Substitutions in a nanobody designed against an HTH cro/C1-type domain

The starting design was a 126-residue nanobody (VHH), modelled with all three CDR loops against an HTH cro/C1-type domain-containing protein from unclassified Nitrospirota. All structures were predicted, and every binding outcome rests on a computed assessment of the interface, not on measurement. Numbering is sequential along each chain and follows no antibody scheme.

Target sequence: MRDIGRLLKEGRMALGLEIGDIAAKTRISPHYIRAMEDGKFQIIPKVFDKGYLKIYAKFLHIDIKPIMALYERQDQAAPKSA

Starting nanobody: EVQLVESGGGLVQAGDSLRLSCTASGRTLTLYIVAWFRQAPGKEREFVSVINQAYGKTDYADSVRGRFSISADSAKNTVYLQMNSLKPEDTAVYYCAVGPILTNTPYNLPEQYLHWGQGTQVTVSS

CDR1 lay along a target helix bearing Asp3, Arg6, Leu7 and Glu10, and also reached target Leu70. CDR2 rested against target Asp63 and Pro66. CDR3 ran beside the target loop from His61 to Asp63, with backbone hydrogen bonds from binder Ile101 and Thr103, while binder Leu114 and His115 met Glu10. Each variant was made in the best design so far, termed the baseline, and compared with it. All substitutions were in the binder.

Arg27Phe, in CDR1, appeared unfavorable to predicted binding. Arg27 had formed a salt bridge with target Glu10 and lain against target Arg6, despite their like charges. The variant could not be placed reliably on the target, so its contacts were unknown. A neutral ring cannot form the salt bridge, which may explain the loss.

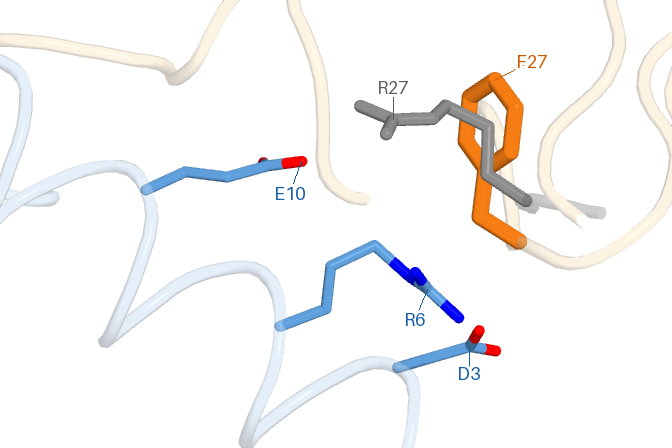
Arg27Phe near target Asp3, Arg6 and Glu10, with the old side chain in gray, the new one in orange and target residues in blue. Only one of the repeated predictions is pictured each time, with dashes for its possible hydrogen bonds; the description keeps to bonds found in a majority of the models.

In the computational screen, Ile101Tyr, in CDR3, was predicted to weaken binding. Ile101 had rested against target Asp63 while their backbones shared a hydrogen bond. No dependable binding geometry emerged with tyrosine, whose large ring may be hard to accommodate where the chains run so close.

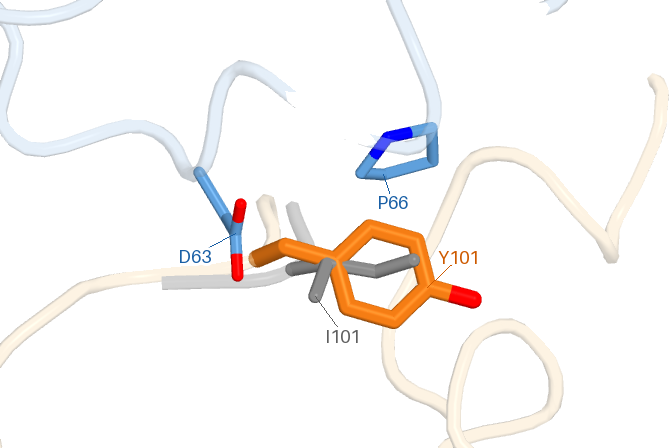
Ile101Tyr with target Asp63 and Pro66.

Predicted binding after Arg27Glu was weaker, and the position of the nanobody was uncertain. Glutamate might have paired with target Arg6, but it would also replace the salt bridge to target Glu10 with a repulsion. The result suggested that complementing Glu10 mattered more than relieving the like-charge approach to Arg6.

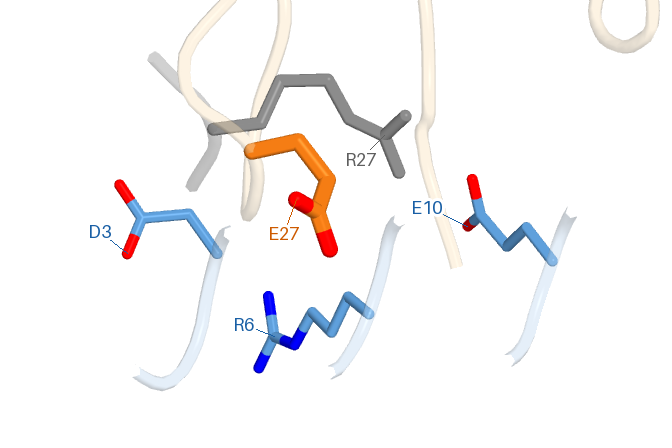
Arg27Glu with target Asp3, Arg6 and Glu10.

With Ile101Leu, modelled binding was worse than that of the baseline, and again no trustworthy complex was obtained. Leucine matches isoleucine in size and hydrophobicity but branches one carbon farther from the backbone. Isoleucine's β-branch favors an extended backbone and may have supported the pairing with target Asp63.

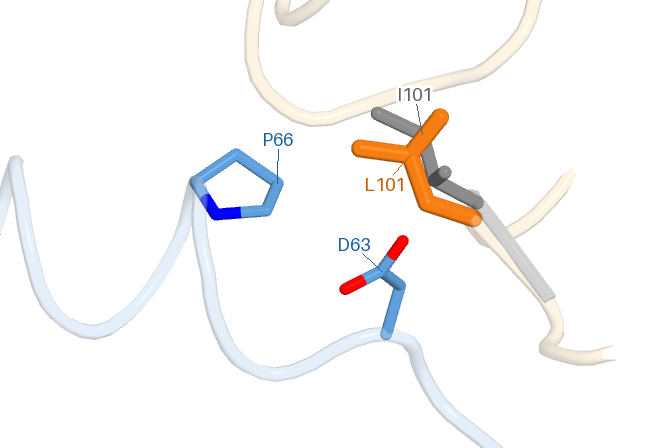
Ile101Leu with target Asp63 and Pro66.

Tyr55His, in CDR2, seemed detrimental to predicted binding. Tyr55 had hydrogen-bonded to target Asp63 and covered both that residue and Pro66. The variant's placement was unresolved. Histidine can also donate a hydrogen bond, but its shorter, smaller side chain may have been unable to serve both partners.

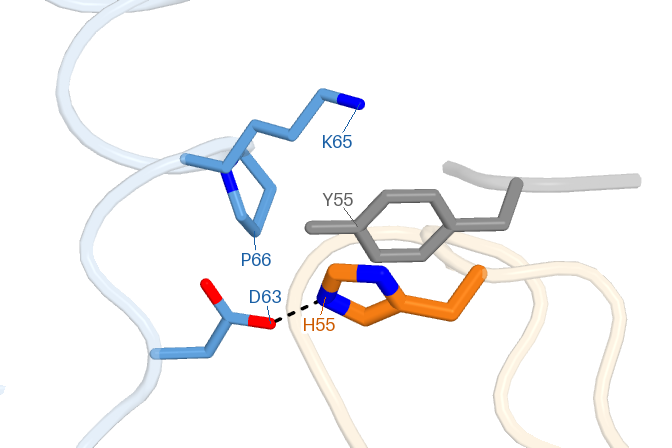
Tyr55His with target Asp63, Lys65 and Pro66.

Tyr32Phe, in CDR1, was predicted to weaken binding. Tyr32 had contacted target Leu7 and hydrogen-bonded to target Glu10, whereas the variant gave no reliable arrangement. Because phenylalanine lacks only the hydroxyl, the bond to Glu10 was the likely missing element.

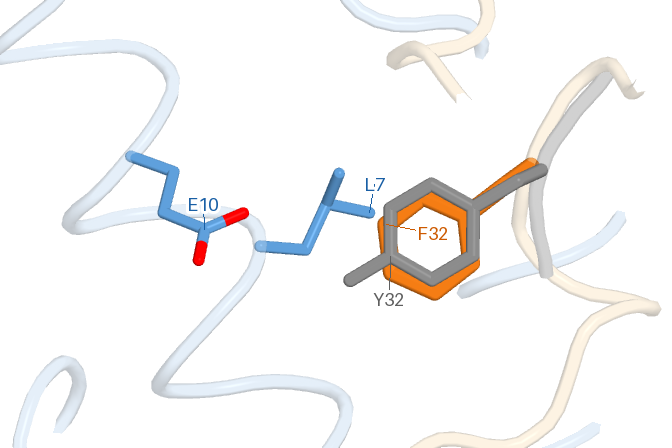
Tyr32Phe with target Leu7 and Glu10.

Computed binding after Pro100Leu, in CDR3, was much stronger. Proline had touched only target Ile62, while leucine also reached target Leu7 and Glu10. The longer nonpolar side chain probably filled the space between the helix and the loop. This apparently outweighed the loss of binder Thr28's hydrogen bond to target Asp3 and of binder Leu114's contact with Glu10. The Leu100 variant became the baseline.

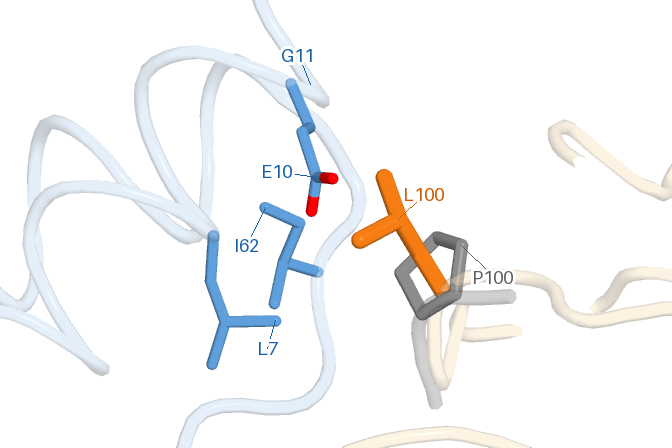
Pro100Leu with target Leu7, Glu10, Gly11 and Ile62.

With Leu102Ile, in CDR3, predicted binding was far worse than that of the new baseline. Leu102 had lain against target Ile62, but isoleucine met target His61 instead, and binder Thr103 lost its packing against target Asp63. Moving the branch point probably spoiled the fit to the loop. Hydrogen bonds from binder Gly26 to target Arg6 and from Thr28 to Asp3 appeared but did not compensate.

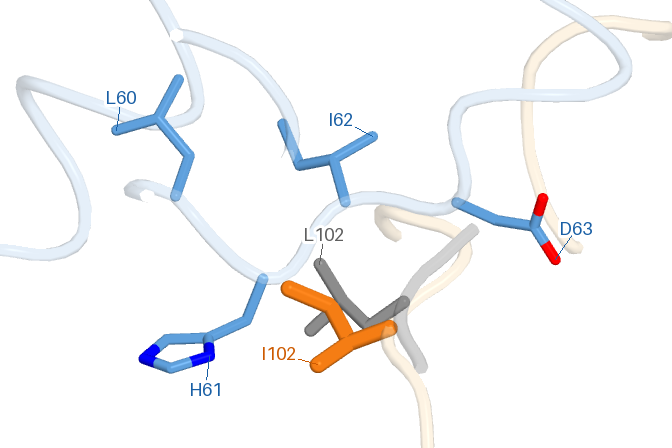
Leu102Ile with target Leu60, His61, Ile62 and Asp63.

Thr103Pro, in CDR3, appeared highly unfavorable to modelled binding. Thr103 had shared a backbone hydrogen bond with target His61 and contacted Asp63, whereas proline only grazed His61. Proline has no amide hydrogen and restricts the backbone, either of which could have disrupted the pairing. Binder Tyr55 also lost target Pro66, and Leu100 lost Glu10.

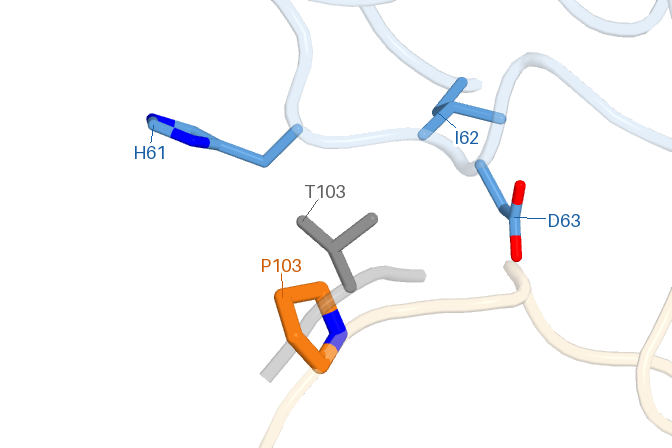
Thr103Pro with target His61, Ile62 and Asp63.

In the screen, Tyr32Arg was predicted to weaken binding greatly. Arginine formed a salt bridge with target Glu10 but gave up tyrosine's packing against Leu7 and Glu10, and binder His115 lost its hydrogen bond to Glu10. Together with the phenylalanine result, this suggested that the position needed both a ring and a polar tip.

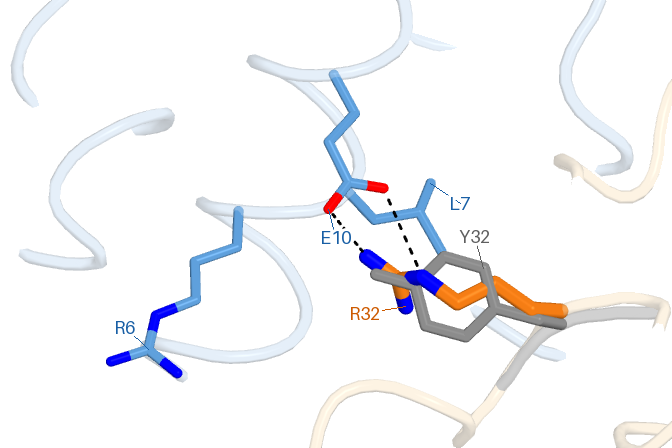
Tyr32Arg with target Arg6, Leu7 and Glu10.

Predicted binding after Leu31Phe, in CDR1, was about the same. In the baseline, Leu31 touched target Asp3, Leu7 and Leu70, and phenylalanine kept Asp3 and Leu70. The site seemed to accept either hydrophobic side chain, with no benefit from the extra bulk. Leucine was retained.

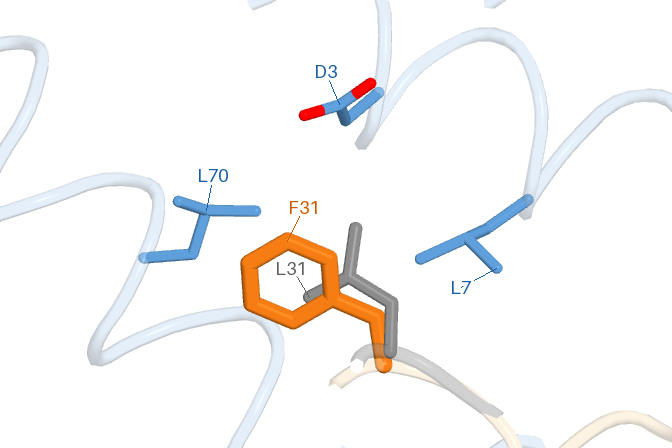
Leu31Phe with target Asp3, Leu7 and Leu70.

With Tyr32Pro, computed binding fell far below that of the baseline, and the complex could not be modelled with confidence. Proline offers neither the aromatic ring that had met target Leu7 nor the hydroxyl for Glu10, and it may also have distorted CDR1.

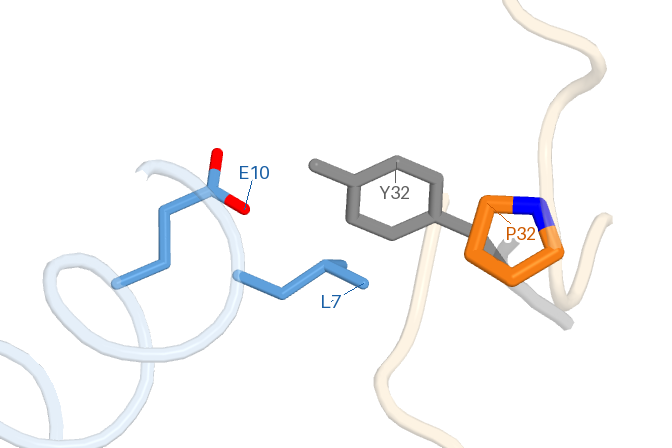
Tyr32Pro, laid onto the earlier design's pose, with target Leu7 and Glu10.

Leu100Ile seemed unfavorable to predicted binding. Isoleucine reached the same target residues as leucine, namely Leu7, Glu10 and Ile62, so its own contacts did not explain the decline. Binder Tyr32 no longer lay against Glu10, which hinted that the different branching had disturbed the neighboring fit.

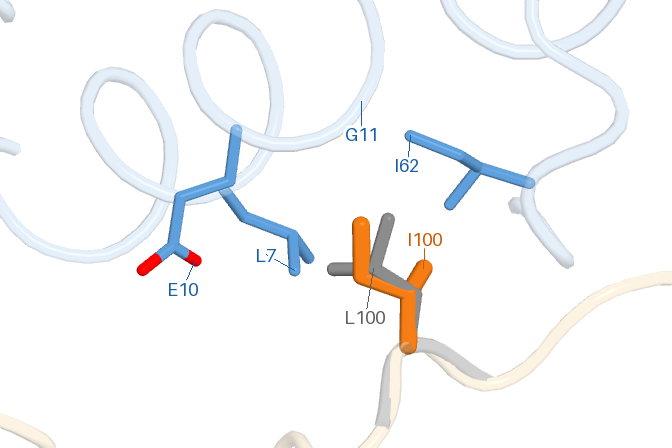
Leu100Ile with target Leu7, Glu10, Gly11 and Ile62.

Arg27Tyr was predicted to weaken binding sharply. Tyrosine stayed against target Arg6 without the charge repulsion, but both the salt bridge and the packing with target Glu10 disappeared. Binder Tyr32 also lost its packing there. As with phenylalanine and glutamate, the absence of a positive charge facing Glu10 was the likely cause.

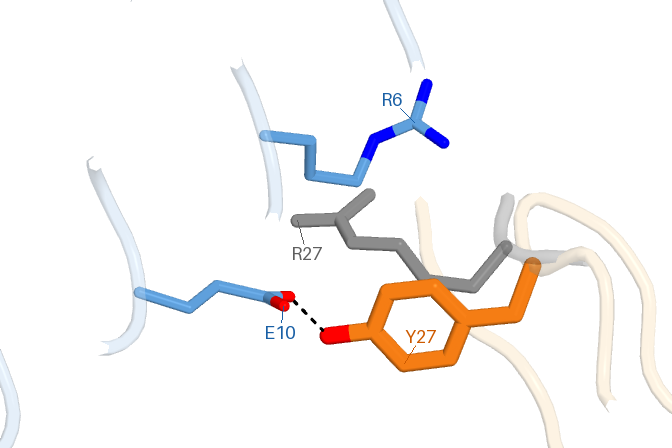
Arg27Tyr with target Arg6 and Glu10.

Modelled binding after Ile101Ser was weaker. Serine preserved the backbone hydrogen bond to target Asp63 but no longer nestled against that residue. Binder Thr103 likewise lost its contact with Asp63, and Leu100 lost target Ile62. The backbone bond alone thus seemed insufficient, and with tyrosine and leucine also disfavored, isoleucine's particular shape probably mattered.

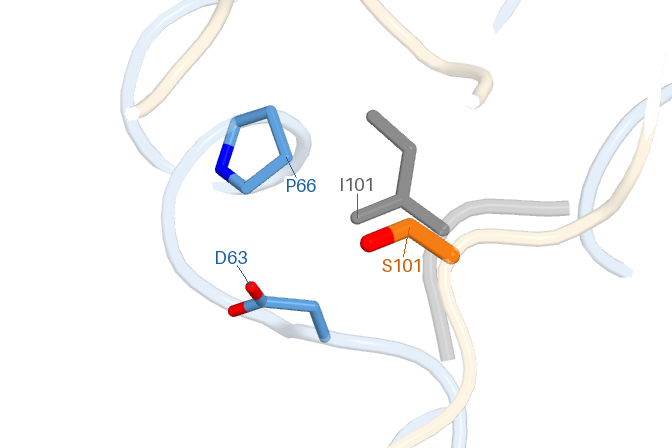
Ile101Ser with target Asp63 and Pro66.

With Thr30Gly, in CDR1, predicted binding was better than that of the baseline. Neither residue made a persistent contact with the target, so contacts did not account for the gain. Glycine permits backbone angles that threonine disfavors and may have let the loop settle more easily. Gly30 was carried forward alongside Leu100.

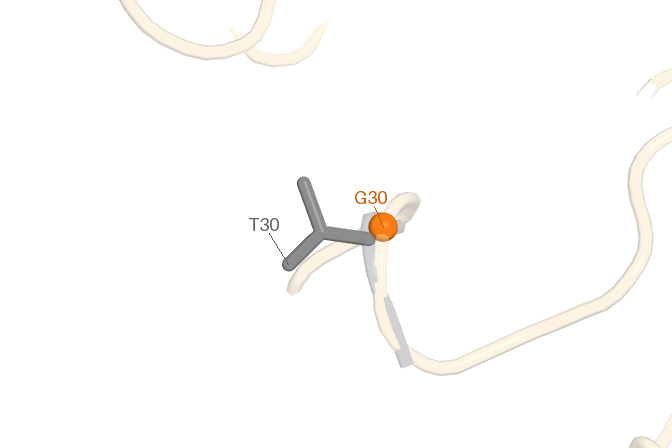
Thr30Gly, with no target residue close enough to be drawn.

Leu102Phe appeared strongly unfavorable to predicted binding. Phenylalanine kept leucine's contact with target Ile62 and added His61, while binder Tyr55 shifted from target Pro66 to Lys65. The ring may have altered how the nanobody sat on the loop. As with isoleucine, a hydrophobic side chain of a different shape did not stand in for leucine.

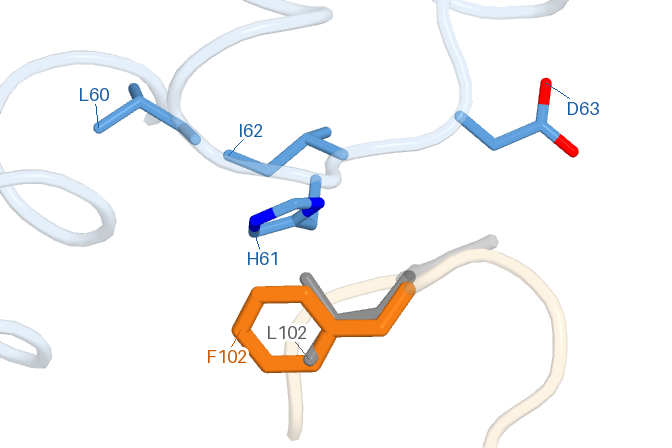
Leu102Phe with target Leu60, His61, Ile62 and Asp63.

The best design overall was Thr30Gly/Pro100Leu. It was predicted to bind far better than the starting nanobody, although its modelled interface was only moderately confident. In this complex, binder Leu100 lay against target Leu7 and Glu10, and binder Leu102 supplied the contact with Ile62.

Final nanobody: EVQLVESGGGLVQAGDSLRLSCTASGRTLGLYIVAWFRQAPGKEREFVSVINQAYGKTDYADSVRGRFSISADSAKNTVYLQMNSLKPEDTAVYYCAVGLILTNTPYNLPEQYLHWGQGTQVTVSS

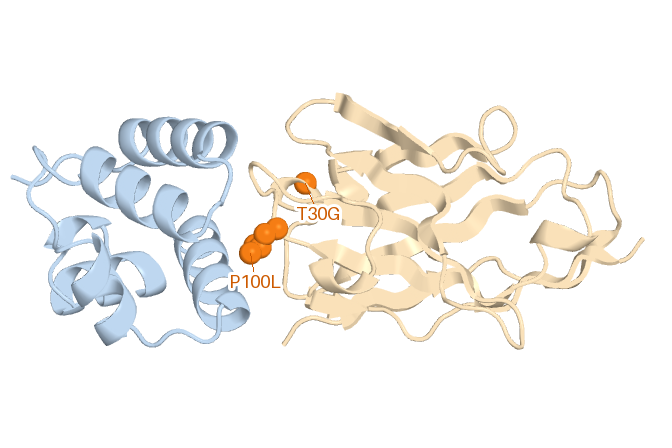
The whole final complex, with the target in pale blue, the binder in pale orange and the side chains that differ from the start as orange spheres.

The predictions favored a binder that held the target's Leu7 and Glu10 together with its loop from His61 to Asp63. At the helix, they favored arginine at binder position 27 for a salt bridge to Glu10, tyrosine at 32 for both ring and hydroxyl, and leucine at 100 for nonpolar packing. Position 31 accepted leucine or phenylalanine, and glycine was preferred to threonine at 30. Along the loop, they favored isoleucine at 101, leucine at 102, a backbone able to hydrogen-bond at 101 and 103, and tyrosine at 55 to span target Asp63 and Pro66. The predictions argued against neutral aromatic or acidic residues at 27, proline at 32, 100 or 103, and larger rings at 101 or 102. Even exchanges between leucine and isoleucine were disfavored at 100, 101 and 102, suggesting that this surface selected for side-chain shape as well as hydrophobicity.